Mutating a nanobody against adenosylcobinamide kinase

The target was adenosylcobinamide kinase from Eubacteriales, possibly a single domain of it: MILITGGSFQGKTEFAVMRFPERERIVHFEEQVRDWIREGLDPICQTERLVKEHPDSVVVIDEIGSGIVPMNQEERIWREAVGRAGCKIAESAVEVYRVMSGIGIRIK

The starting binder was this nanobody, numbered sequentially along its chain: QLQLVESGGGLVQAGGSMRLSCAASGSSSNDEPGWHRQAPGKQRELVAAIFEGRTIYDDSVKGRFTISRDNTKNTVYLQMNSLKVEDTAVYYCARYKDNIILKRYWGQGTQVTVSS

All the structures and binding changes described here were predicted by computation, and none was observed in an experiment.

Candidate 1. The mutation I100F, in the binder's CDR3, came out behind the starting design in the prediction. Neither the isoleucine nor the phenylalanine version could be placed reliably on the target, so there were no contacts to explain the difference. The starting design remained the baseline, the best design so far.

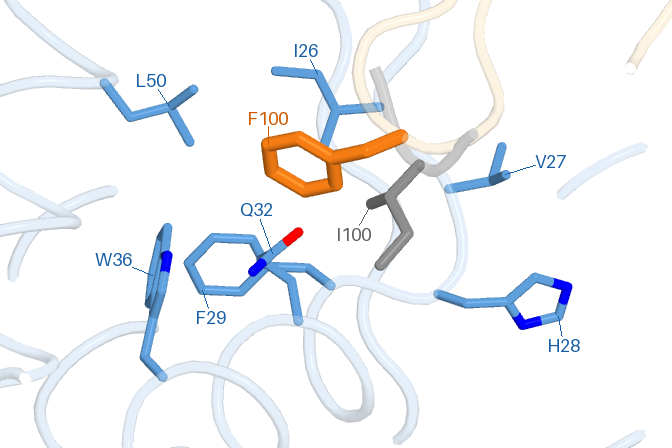
I100F with target residues including I26, F29 and W36; in the close-ups, the old side chain is gray, the new one orange and the target's residues blue. Each close-up shows one of several predicted models, with close polar atoms joined by dashes; the discussion ignores those that don't recur across predictions.

Candidate 2. D98G, also in CDR3, gave a predicted gain and became the baseline. The glycine made no consistent contact with the target, so the benefit was probably indirect. Removing a negative charge, or freeing the backbone, may have helped the loop adopt a suitable shape.

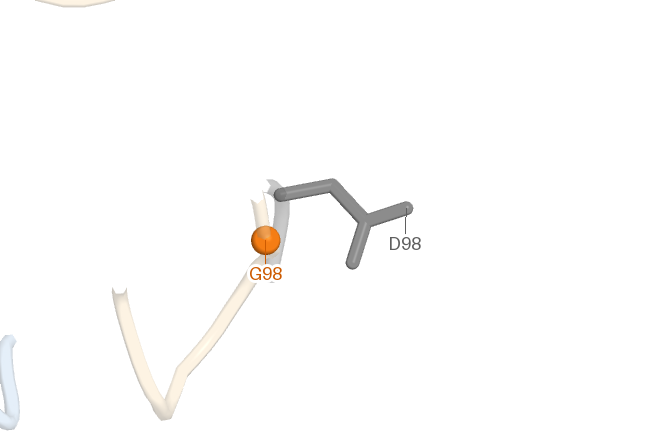
D98G, with no target residue near enough to be drawn.

Candidate 3. With I56N in CDR2, the modelled interaction got weaker. The isoleucine had rested against the target's helical residues E14, V17 and M18, whereas with asparagine the binder's placement became uncertain. A polar amide was probably a poor substitute for a hydrocarbon on this largely nonpolar patch, and I56 stayed.

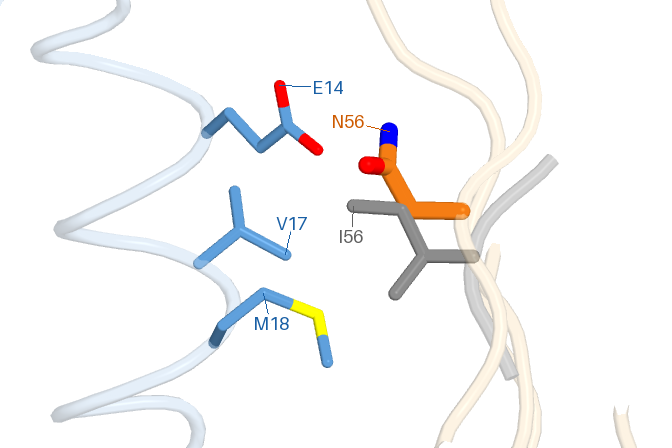
I56N with target residues E14, V17 and M18.

Candidate 4. E52Y, in CDR2, left the prediction essentially unchanged. The glutamate had only grazed target T13, and the tyrosine found no lasting partner. The aromatic ring appeared to add nothing here, and the mutation was not kept.

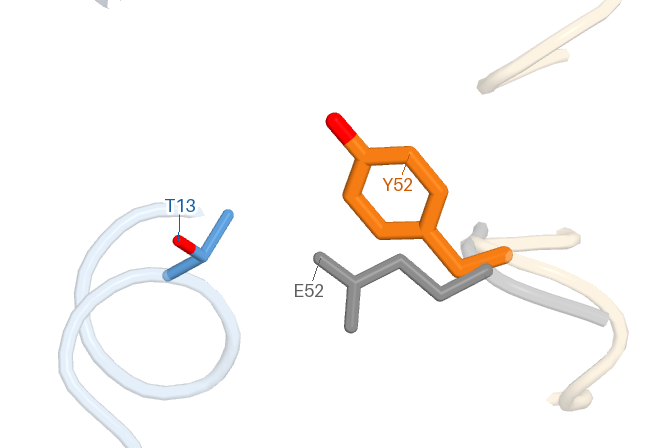
E52Y with target residue T13.

Candidate 5. The CDR2 mutation F51V made a better predicted binder. Phenylalanine had lain against target T13 and E14, and valine kept those contacts while also reaching V17. Elsewhere, binder E52 gained a hydrogen bond to target T13, and binder I100 lost contact with target Q32. The compact side chain may have let CDR2 settle more closely against the helix. F51V joined D98G in the baseline.

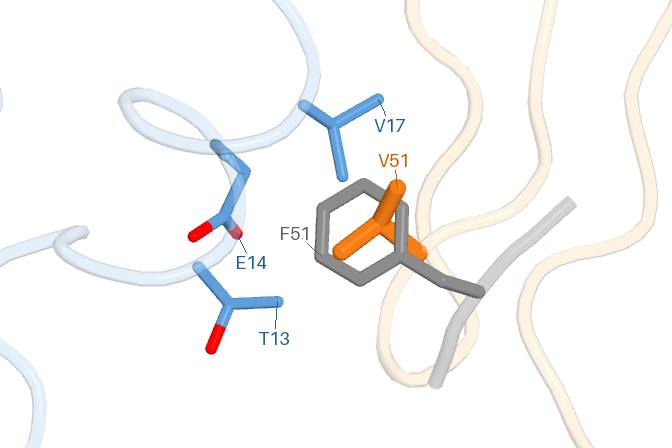
F51V with target residues T13, E14 and V17.

Candidate 6. At the same position, V51H caused a large predicted loss. Valine's contacts with target T13, E14 and V17 gave way to a complex with no dependable arrangement. Size alone seemed an unlikely cause, since the bigger phenylalanine had been accommodated, so histidine's polarity probably contributed. The baseline kept its valine.

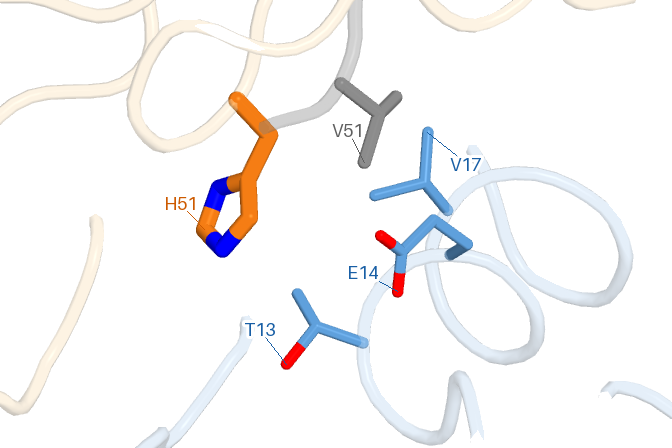
V51H with target residues T13, E14 and V17.

Candidate 7. I100F in CDR3, now made alongside D98G and F51V, came out ahead in the prediction and was carried forward. Isoleucine had touched target H28. Phenylalanine instead nestled among target I26, F29, Q32, W36 and L50, preserving the main-chain hydrogen bond with V27. Its ring seemed well suited to this mostly hydrophobic, partly aromatic cluster. The same mutation had fallen behind in candidate 1, which suggested that its value depended on the rest of the binder being able to position it.

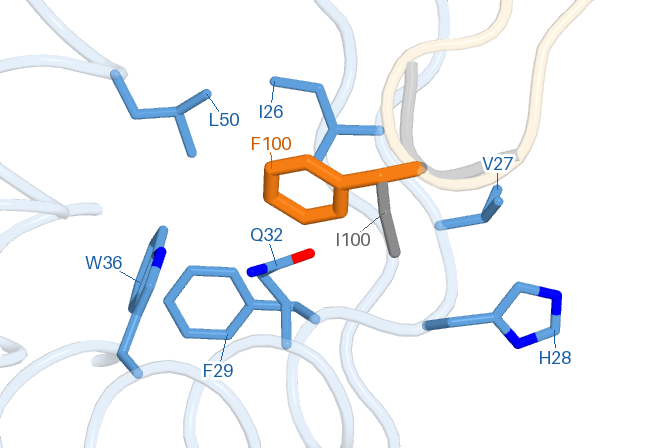
I100F with target residues including I26, F29, Q32, W36 and L50.

Candidate 8. The predicted effect of E32D, in CDR1, was neutral. Both glutamate and the shorter aspartate formed a salt bridge with target R25, so the negative charge appeared to matter more than the length of the side chain. Binder E32 was retained.

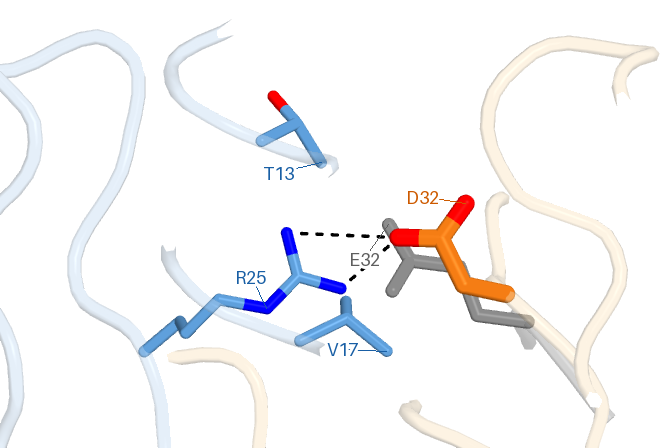
E32D with target residues T13, V17 and R25.

Candidate 9. Y96D, in CDR3, strengthened the modelled interaction. Tyrosine had leaned on target E24 and R25 and hydrogen-bonded to the backbone of R23, and aspartate exchanged all this for a salt bridge with R25. The binder's framework residue H36 also gained a hydrogen bond to target E22, while binder W106 lost contact with that residue. Binder I101 came to rest against target E24 and I26. Charge pairing and a better fit along this target loop may both have helped. Y96D entered the baseline.

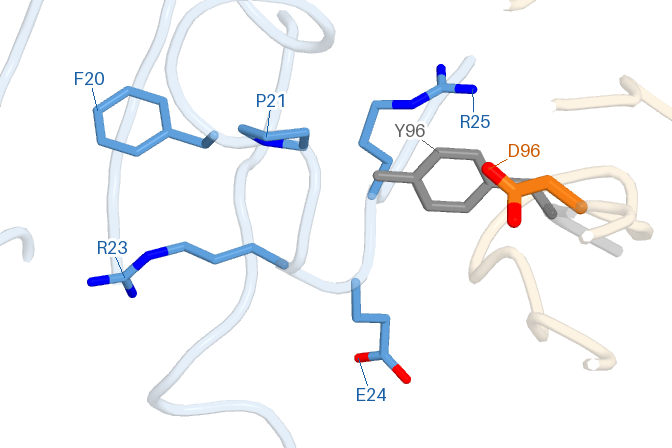
Y96D with target residues including R23, E24 and R25.

Candidate 10. For R104H, in CDR3, the predicted effect was strongly negative. Arginine had donated a hydrogen bond to the backbone of target P21, whereas histidine bonded to the backbone of R23. A new hydrogen bond from binder E52 to target H28 and renewed contact between binder W106 and target E22 did not compensate. Arginine's reach, or its positive charge near an acidic stretch of loop, may have mattered, though the contacts alone did not explain so large a drop. R104 stayed.

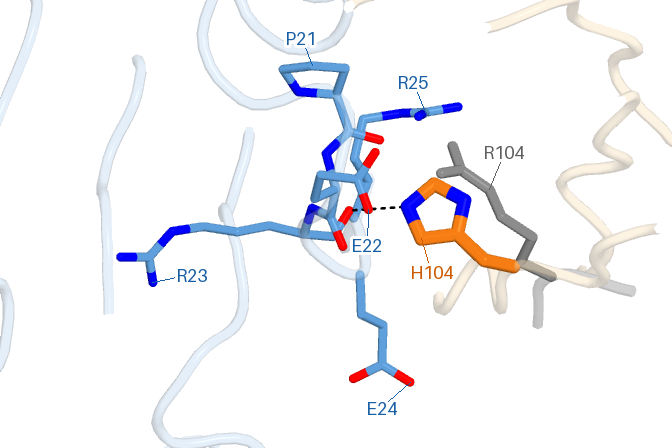
R104H with target residues P21 through R25.

Candidate 11. I101V, in CDR3, finished about level with the baseline in the prediction and was not adopted. Valine maintained isoleucine's contacts with target E24, I26 and H54 but no longer reached L50. That last contact apparently contributed little as long as a branched hydrophobic side chain covered the rest.

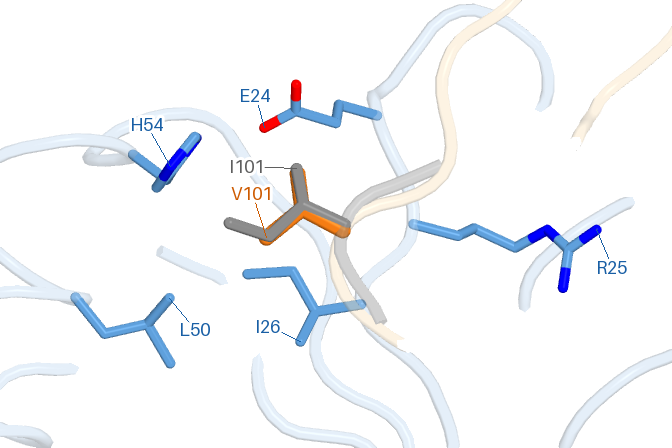
I101V with target residues including E24, I26, L50 and H54.

Candidate 12. D31R, in CDR1, produced a poorer predicted binder and was dropped. Aspartate had no persistent contact with the target, and arginine merely brushed target V27. Binder L46 and V51 picked up contacts with target M18 and E14, respectively, and binder E52 hydrogen-bonded to target H28, while binder I101 lost touch with target E24. These shifts offered no clear explanation. One possibility was that reversing the charge made this region less hospitable to target R25.

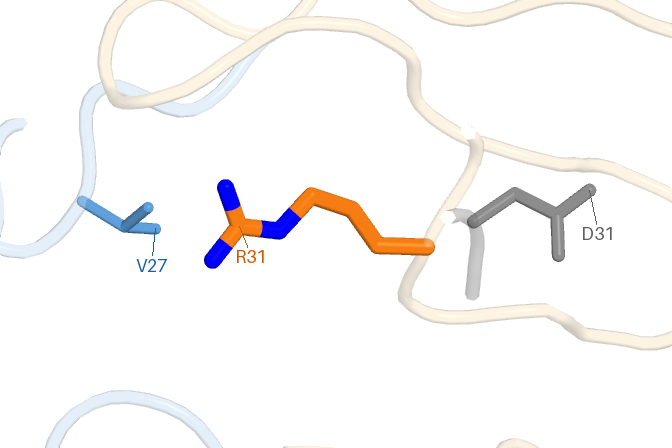
D31R with target residue V27.

Candidate 13. The CDR2 mutation D58N made no appreciable difference to the prediction. Aspartate had made only glancing contact with target M18, and asparagine had no regular partner. The charge at this peripheral position seemed unimportant, and the baseline stood.

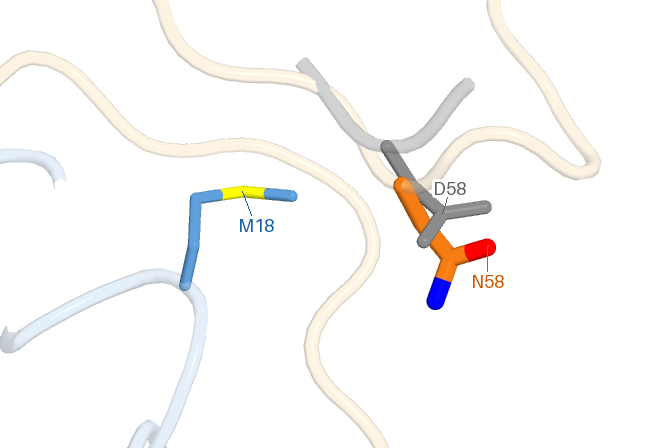
D58N with target residue M18.

Candidate 14. F100I, which restored the original CDR3 residue, brought a predicted loss. The main-chain hydrogen bond with target V27 survived, but isoleucine lay against H28 and Q32 and gave up the ring's contacts with I26, F29, W36 and L50. This supported the idea that the side chain contributed something beyond the backbone pairing. F100 remained.

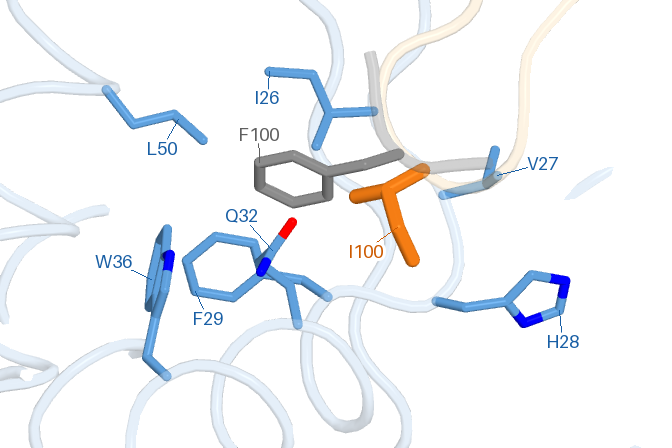
F100I with target residues including I26, H28, F29, Q32 and W36.

Candidate 15. With F100V, the modelled interaction got weaker. Valine held the backbone bond with target V27, but of phenylalanine's other partners it reached only Q32. The neighboring binder residue I101 also lost contact with target I26. Like isoleucine, valine was probably too small to span the hydrophobic cluster, and it was set aside.

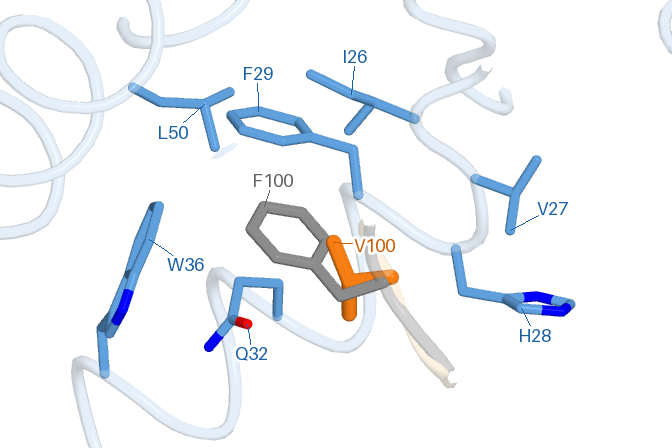
F100V with target residues including I26, V27, F29, Q32 and W36.

Candidate 16. F100Y was roughly a tie in the prediction. Tyrosine preserved the backbone bond with target V27 but left the hydrophobic cluster, lying along target H28, E31, Q32 and D35 and hydrogen-bonding to D35. Binder E52 also gained a hydrogen bond to target H28. The hydroxyl may have steered the ring toward this more polar surface, where new interactions made up for those lost. The baseline kept phenylalanine.

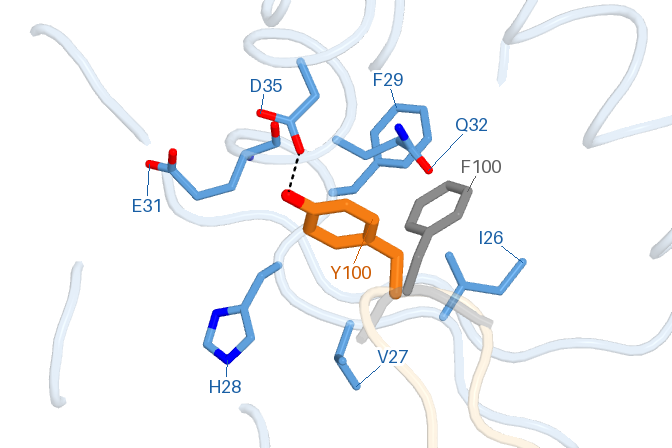
F100Y with target residues including H28, E31, Q32 and D35.

Candidate 17. Y57A, in CDR2, yielded neither a predicted gain nor a loss. Tyrosine and alanine each just skimmed target M18, so the ring seemed to supply little to the interface. The mutation was not carried forward.

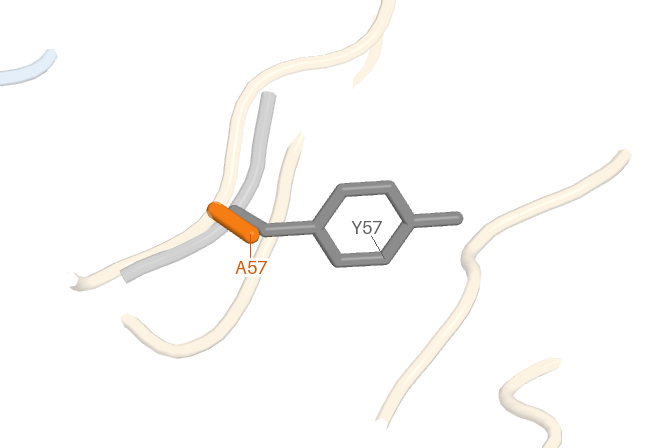
Y57A, with no target residue near enough to be drawn.

Candidate 18. After L102Q, in CDR3, the modelled interaction was about as strong as before. Glutamine retained the main-chain hydrogen bond with target R25 and the contact with V27, and replaced leucine's packing against R25 with a further hydrogen bond. However, binder E32 lost its salt bridge to that arginine, and the positive charge of binder R104 came close to it. These effects may have cancelled out, and L102 stayed.

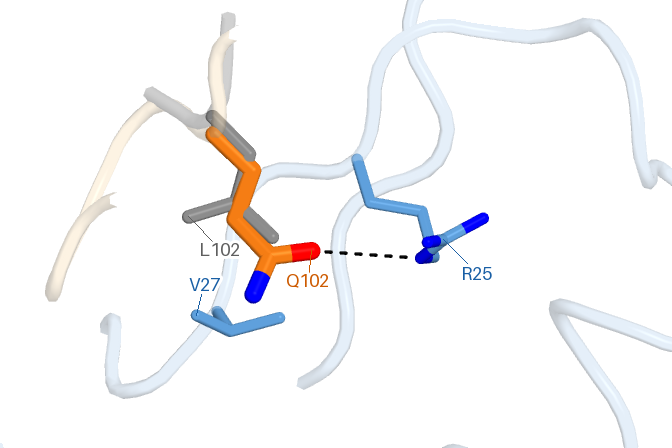
L102Q with target residues R25 and V27.

The best design overall was candidate 9, which carried D98G, F51V, I100F and Y96D. It was a far better predicted binder than the starting design, and its interface was modelled with confidence.

Its sequence was: QLQLVESGGGLVQAGGSMRLSCAASGSSSNDEPGWHRQAPGKQRELVAAIVEGRTIYDDSVKGRFTISRDNTKNTVYLQMNSLKVEDTAVYYCARDKGNFILKRYWGQGTQVTVSS

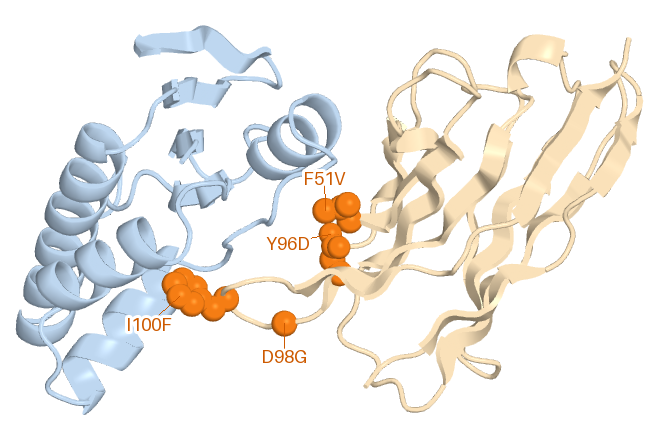
The whole final complex, with the target pale blue, the binder pale orange and the mutations F51V, Y96D, D98G and I100F as orange spheres.

Taken together, the predictions favored a binder whose CDR3 ran along the target loop from P21 to H28, with binder F100 and L102 pairing backbone to backbone with target V27 and R25. Binder position 100 did best with an aromatic ring once D98G and F51V were present, while 101 accepted isoleucine or valine and 102 accepted leucine or glutamine. Glycine was preferred to aspartate at 98. Acidic side chains at binder positions 32 and 96 met target R25, and binder R104 reached the backbone of target P21.

On the target helix bearing T13, E14, V17 and M18, the predictions favored branched hydrophobic side chains in CDR2, valine at 51 and isoleucine at 56, accompanied by contacts from E52 and framework L46. The substitutions tried at binder positions 52, 57 and 58 mattered little. The choices to avoid, according to the predictions, were polar residues such as histidine at 51 or asparagine at 56, smaller aliphatic residues at 100, histidine at 104 and arginine at 31.